Designing an antibody Fv against a Weissella cibaria nucleotidyltransferase family protein

Target, a nucleotidyltransferase family protein from Weissella cibaria: MIYAVSDIALKIAPIAKEFDVKKMILLGSYARGEATAESDIDFLYQHEGSKVKGLLSVERFRQALEQALGKRVDLISMESLDVAYNQEQRKFIVDGIQSNEEIVFGL

Starting Fv, numbered sequentially along each chain: VH: EVQLVESGAEVKKPGSSVKVSCKASGGTFSDYLYSWVRQAPGQGLEWMGRIFPSIGSTRYAQKFQGRVTITADESTSTAYMELSSLRSEDTAVYYCARPQPADDDSGFEYWGQGTTVTVSS VL: QSALTQPASVSGSLGQSVTISCTGTSSDVVYYDPVSWYQQHPGKAPNLMIYDTNRPSGVSNRFSGSKSGNTASLTISGLQAEDEADYYCSSLDYTAKEVFGGGTKLTVL

The two are predicted to dock like this:
Amino acid sequence: MIYAVSDIALKIAPIAKEFDVKKMILLGSYARGEATAESDIDFLYQHEGSKVKGLLSVERFRQALEQALGKRVDLISMESLDVAYNQEQRKFIVDGIQSNEEIVFGL
Amino acid sequence: EVQLVESGAEVKKPGSSVKVSCKASGGTFSDYLYSWVRQAPGQGLEWMGRIFPSIGSTRYAQKFQGRVTITADESTSTAYMELSSLRSEDTAVYYCARPQPADDDSGFEYWGQGTTVTVSS
Amino acid sequence: QSALTQPASVSGSLGQSVTISCTGTSSDVVYYDPVSWYQQHPGKAPNLMIYDTNRPSGVSNRFSGSKSGNTASLTISGLQAEDEADYYCSSLDYTAKEVFGGGTKLTVL
Repeated sequence: MIYAVSDIALKIAPIAKEFDVKKMILLGSYARGEATAESDIDFLYQHEGSKVKGLLSVERFRQALEQALGKRVDLISMESLDVAYNQEQRKFIVDGIQSNEEIVFGL
Repeated sequence: EVQLVESGAEVKKPGSSVKVSCKASGGTFSDYLYSWVRQAPGQGLEWMGRIFPSIGSTRYAQKFQGRVTITADESTSTAYMELSSLRSEDTAVYYCARPQPADDDSGFEYWGQGTTVTVSS
Repeated sequence: QSALTQPASVSGSLGQSVTISCTGTSSDVVYYDPVSWYQQHPGKAPNLMIYDTNRPSGVSNRFSGSKSGNTASLTISGLQAEDEADYYCSSLDYTAKEVFGGGTKLTVL
């Protein structure tokens, strides 16, 4: 119903490997320890070097994660946050990544 | 030849629902994402949501979350969009659209002819 | 309230060039995907003209796209009467949902 972070990491590892995703970071309510049974699971993922190349592969990746977790999943690529506009206007997301990194998959 | 053919025009009363179909031909139906885009008279294009039929995955625009349901029937190569609790501001042309079959999204290259839905009492 | 802002209208004379801008005005704009451009004549479905900097097969080389920072541009050179239409940009927001600009009416003088 509400996952521990270690359970999330265990369930997503084979999927991240299948898609050659090198790093995944938990965001949102799960990262803050504020998740409820209705909470979505938000991930940041490393796009570069992965099989997650365009919209079709993003949807396949998201759906594989949802099937493994039984929860809705939102994905944000790490590279999308490099745009100068997002650095300025989304500072709270950028700061949260740097100060509260719940790395749940890494190679 | 790739074609997206939508169902015919509809006149609906406020509070009812409408379900628009989009029959695809040319290529393998399940290889593509199908989006629904609407356009109110004199207004711009507004994305409503999409479906990936091979896996049943859907995404909806926030504005329509809770009122829109997008489905697909692989056996008939048809996508559907159902909009409930209709209001006069839902009067619009409803398009289905799909991209090329590459992982690198190339935008919506194929569009249906549009379905006019009029909501009036 | 589009997250992508376009000018409401642009005009140009026959044979000249015009540029239509598409600028992210909210934090939701960019997720890798290229900005696409559509032309729409009255009563017709939109027609894809540009995705990122590429033209689909069959689109005139008078149409070109460029992108710099949070702004994409559609440039139409050698303006012709049939270029008079509405033009829309689109892209994905950072959660991979589609966003359209508000549209630009191009008038050919």

All structures and outcomes here are computed predictions, untested by experiment.

Candidate 1. Following H:R50W and L:S26W, the binder is predicted to bind about as tightly as the starting design, which remains the template. (H: and L: mark the binder's heavy and light chains; target residues have no prefix.) H:W50 still lies against L55 and E59 but cannot keep the arginine's salt bridge to E59. L:W26 trades a backbone hydrogen bond to Y85 for packing, and H:R59 loses its salt bridge to D74. New packing may offset the lost polar contacts.

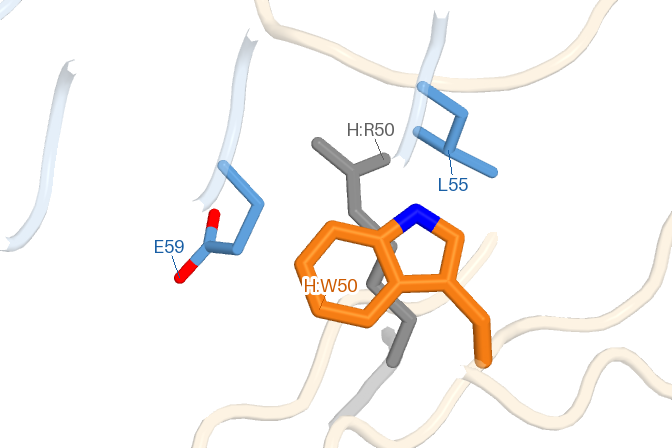
H:R50W, with the old side chain gray, the new one orange, and target residues L55 and E59 blue. These views use one predicted model apiece and draw its polar contacts as dashes; the text goes by what most predictions agree on, which may be fewer bonds.

Candidate 2. Given H:Q100P, H:A102D and L:K97R, the binder is expected to bind better, and this becomes the template. None of these positions had a steady contact, and now only H:D102 grazes L56. However, neighbouring H:D103 gains packing against K53 and G54 and a hydrogen bond to the L56 backbone. The mutations may reshape CDR-H3 to present this aspartate, though their contributions cannot be separated.

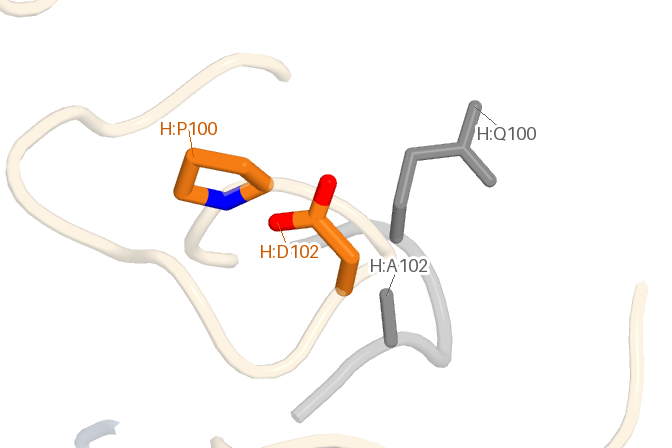
H:A102D and H:Q100P, with no target residue near enough to draw.

Candidate 3. The predicted affinity conferred by H:D103L, L:D33M and L:Y94Q trails the template's by far. H:D103 had hydrogen-bonded to the backbone from G54 to S57, at the start of a helix, where exposed amides suit a carboxylate. Leucine's side chain cannot accept such bonds and only brushes L56. L:Q94 largely gives up the tyrosine's packing against I76, L:M33 finds no steady partner, and the pose shifts. Losing the aspartate is a plausible main cause.

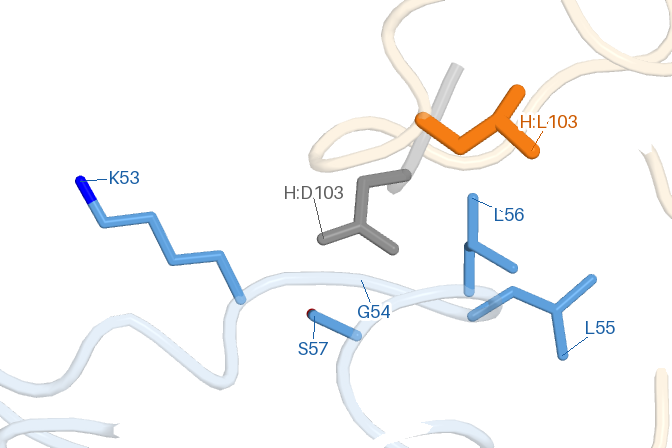
H:D103L beside target residues K53 to S57.

Candidate 4. Engineered into the template, H:L33Y, H:R50P and H:S57L greatly loosen predicted binding. In the template, H:L33 rests on L55 and L56, H:R50 pairs with E59, and H:S57 hydrogen-bonds to E59 and R62. The candidate cannot be placed reliably, so its contacts are unknown. The larger side chains may crowd the helix, or proline may distort the binder's backbone.

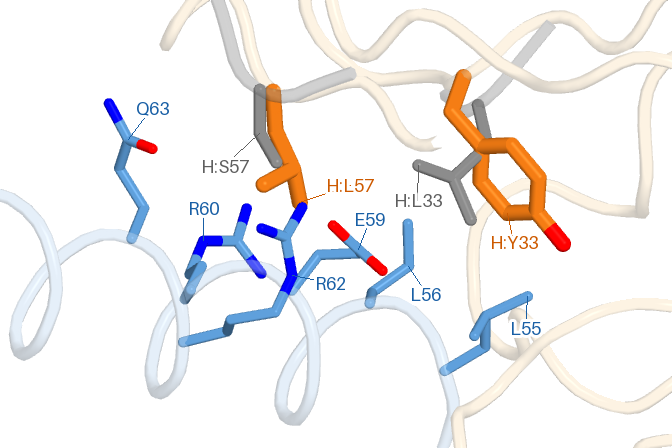
H:S57L and H:L33Y laid onto the template's pose, with target residues L55, L56, E59, R60, R62 and Q63.

Candidate 5. Following L:Y31Q and L:E98M, the binder is predicted to bind far less tightly. L:Y31 had only skimmed S80 and V83, and L:E98 had only skimmed L55, yet no dependable pose emerges without them. These faint contacts do not explain so large a loss.

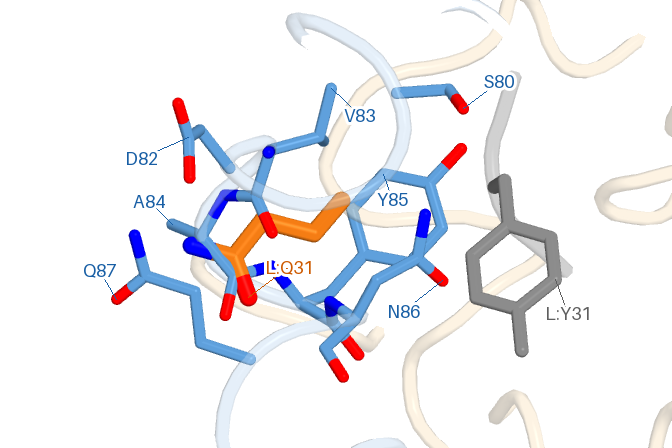
L:Y31Q laid onto the template's pose, near target residues S80, V83, A84 and Q87.

Candidate 6. If the binder is given L:A96Y, it is expected to bind better, and the mutation joins the template. Alanine scarcely reached L55 and V58. Tyrosine packs against both, as well as Y45 and L75, and hydrogen-bonds to Y45. Its ring appears to fill a hydrophobic patch that also offers a partner for its hydroxyl.

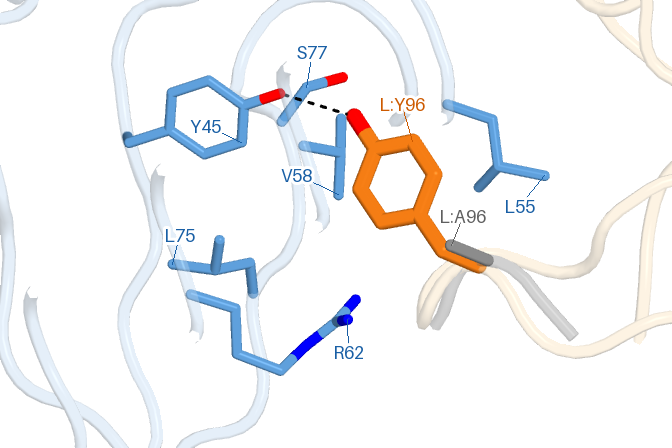
L:A96Y among target residues Y45, L55, V58 and L75.

Candidate 7. The computed affinity with H:S57R, L:S27K and L:Y96N falls far below the template's. Of the tyrosine's partners, L:N96 keeps only L55. H:R57 forms salt bridges with E59 and E66 but brings its positive charge close to R62, while L:K27, like the serine, just brushes Q89. H:D103 also loses some contacts. Vacating the hydrophobic patch probably contributes, and repulsion may add to the cost.

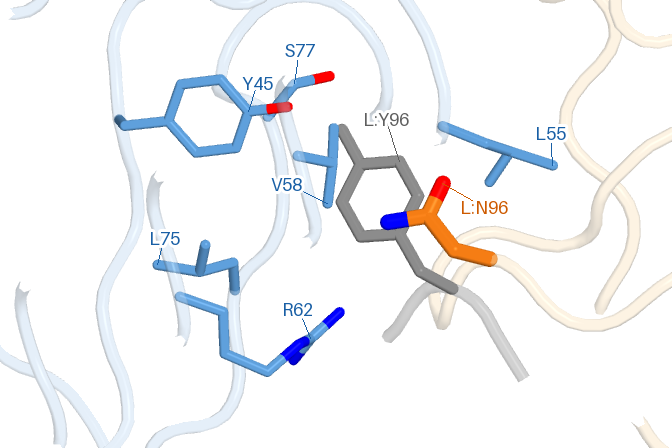
L:Y96N with target residues Y45, L55, V58 and L75.

Candidate 8. Introduced into the template, L:D28S roughly preserves predicted binding and is not carried forward. Neither side chain touches the target steadily, which suggests that this charge matters little. H:D103 stops packing against L56 at no evident cost.

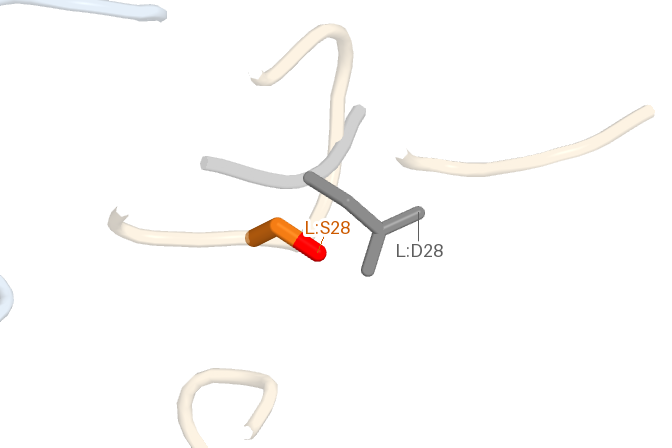
L:D28S, with the template laid onto the new pose and no target residue close enough to show.

Candidate 9. Following H:P101A and L:Y94L, the binder is predicted to bind more tightly and becomes the template. H:A101 grazes L56 as the proline did. L:L94 packs against S80, whereas the tyrosine lay against I76 and I93, and L:Y96 stops packing against Y45 while keeping its hydrogen bond. Leucine may fit better, or removing proline may relax CDR-H3, but the contacts do not settle the matter.

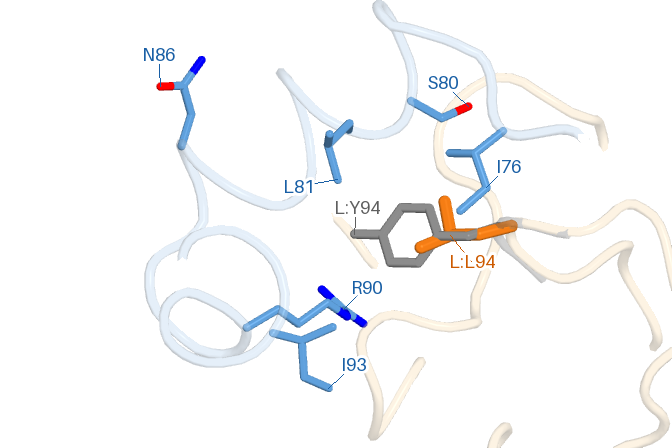
L:Y94L near target residues I76, S80, R90 and I93.

Candidate 10. Given L:Y32L, the binder is expected to bind much as before, so the template stands. Tyrosine had hydrogen-bonded to S77 and S80 and packed against S80, while leucine makes no lasting contact. Those bonds may be worth little more than the bonds to water they replace.

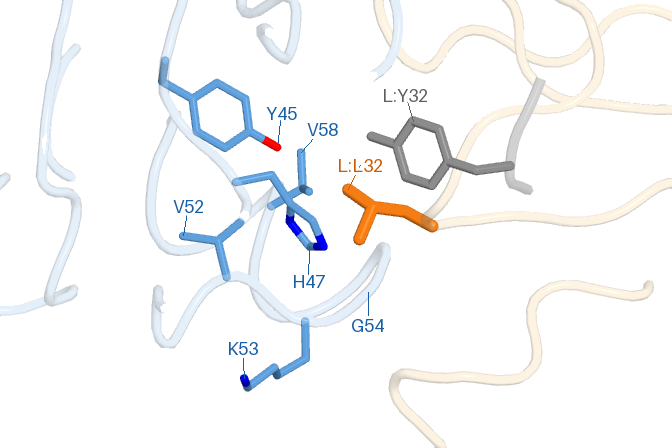
L:Y32L, with the template laid onto the new pose, near target residues Y45, H47, K53 and V58.

Candidate 11. The modelled affinity conferred by H:S57A about equals that of the template, which keeps its serine. Alanine retains packing against Q63 but loses the hydrogen bonds to E59 and R62. The hydroxyl therefore seems dispensable, and its loss alone is unlikely to explain candidates 4 and 7.

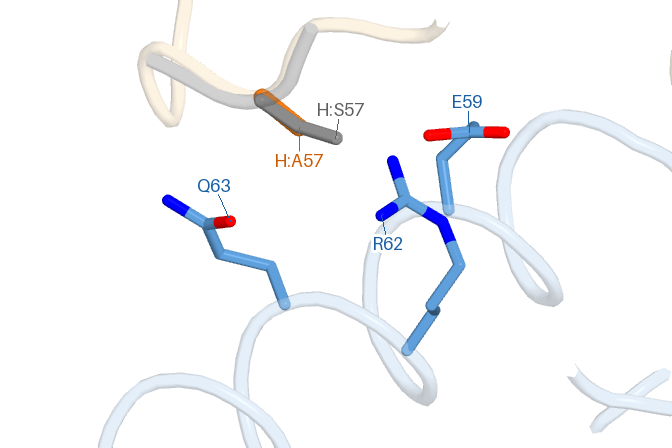
H:S57A facing target residues E59, R62 and Q63.

Candidate 12. Built into the template, H:S106R and L:S26T leave predicted binding about the same, and neither is kept. H:R106 loses the serine's marginal contact with L55. L:T26 only brushes Q89 and R90, where the serine had made a backbone hydrogen bond to R90. Both original contacts appear to be minor.

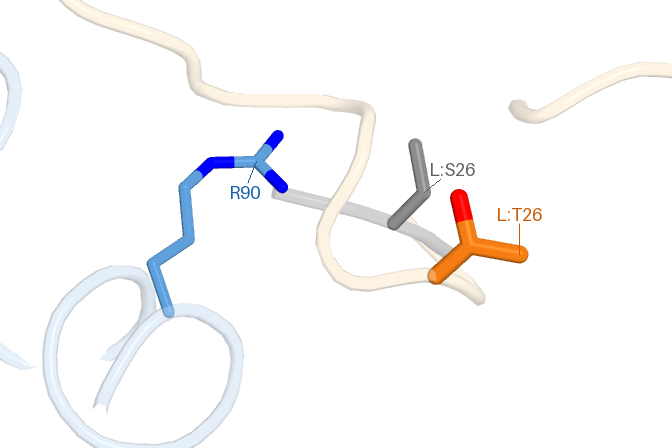
L:S26T beside target residue R90.

Candidate 13. Following H:R50V and H:I55R, the binder is predicted to bind far less tightly. H:V50 loses both the packing against L55 and the salt bridge to E59. H:I55 had lain along E59, R60 and Q63, whereas arginine meets Q63 and Q67. The pose shifts, and H:T58 loses its backbone hydrogen bond to R62. Since candidate 1 tolerates losing the E59 salt bridge, reduced bulk at H:50 or the new charge at H:55 seems a likelier cause.

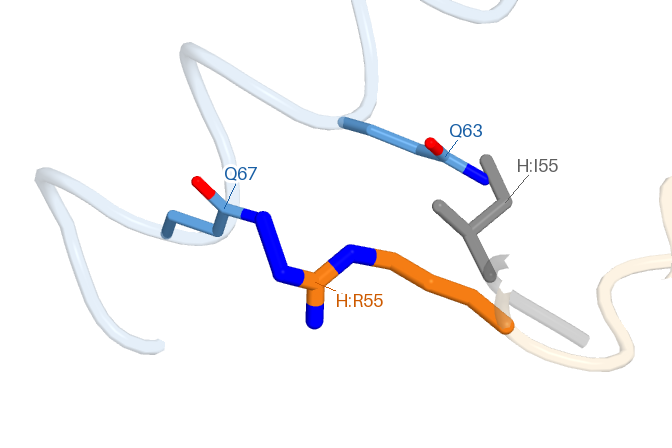
H:I55R with target residues Q63 and Q67, the template laid onto the new pose.

Candidate 14. If the binder is given L:Y96A, it is expected to bind worse, so tyrosine stays. Alanine loses the hydrogen bond to Y45 and the packing against L75, and hardly reaches L55 or V58. This reversal of candidate 6 supports the tyrosine's value in the newer template too.

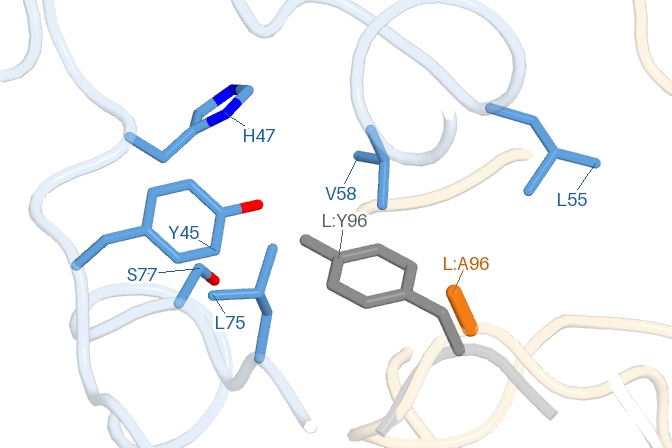
L:Y96A among target residues Y45, L55, V58 and L75.

Candidate 15. The predicted affinity conferred by H:S57D, H:S106A and L:L94G lags far behind the template's. No reliable pose is found, so any explanation is tentative. H:D57 could repel E59, to which serine had hydrogen-bonded, and L:G94 has no side chain to rest on S80 and may slacken CDR-L3. H:S106 had only grazed L55.

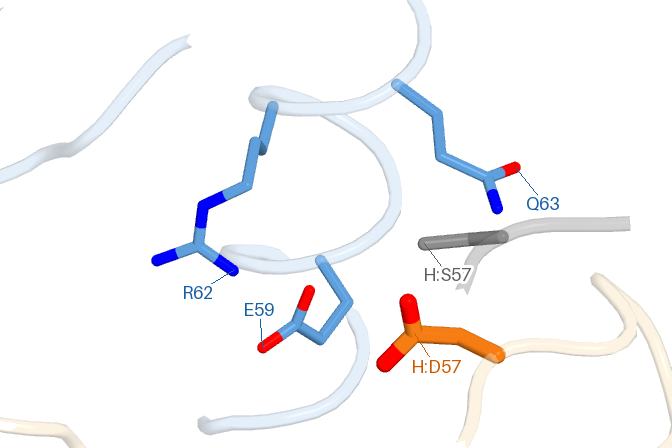
H:S57D with target residues E59, R62 and Q63.

The best design overall is candidate 9, which has a confidently modelled interface and is predicted to bind far better than the start. It carries H:Q100P, H:P101A, H:A102D, L:Y94L, L:A96Y and L:K97R.

Final sequence: VH: EVQLVESGAEVKKPGSSVKVSCKASGGTFSDYLYSWVRQAPGQGLEWMGRIFPSIGSTRYAQKFQGRVTITADESTSTAYMELSSLRSEDTAVYYCARPPADDDDSGFEYWGQGTTVTVSS VL: QSALTQPASVSGSLGQSVTISCTGTSSDVVYYDPVSWYQQHPGKAPNLMIYDTNRPSGVSNRFSGSKSGNTASLTISGLQAEDEADYYCSSLDLTYREVFGGGTKLTVL

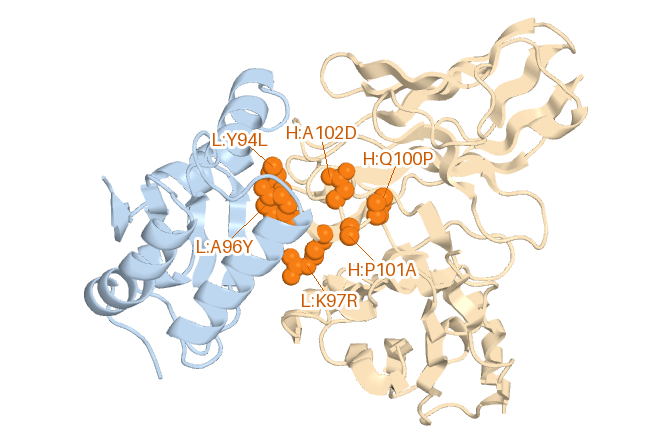
The final complex, with the target pale blue, the binder pale orange, and side chains that differ from the start as orange spheres.

Against this target, the predictions favor a binder that grips the helix beginning at L55 and the patch beside it. The clearest preference is tyrosine at L:96, covering L55, V58 and L75 and hydrogen-bonding to Y45. Evidence from combined mutations also favors aspartate at H:103 to cap the helix, a long or bulky side chain at H:50, and aliphatic residues at H:33, H:55 and L:94. H:R59 and L:R97 pair with D74 in the final model, though neither is tested alone.

A small residue, serine or alanine, suits H:57, while L:26, L:28, L:32 and H:106 tolerate some change. The predictions argue against bulk or charge at H:57, shrinking L:Y96, or removing the H:D103 carboxylate. They also favor keeping L:E98 along with L:Y31, which in the final model lies against V83, A84, Q87 and R90.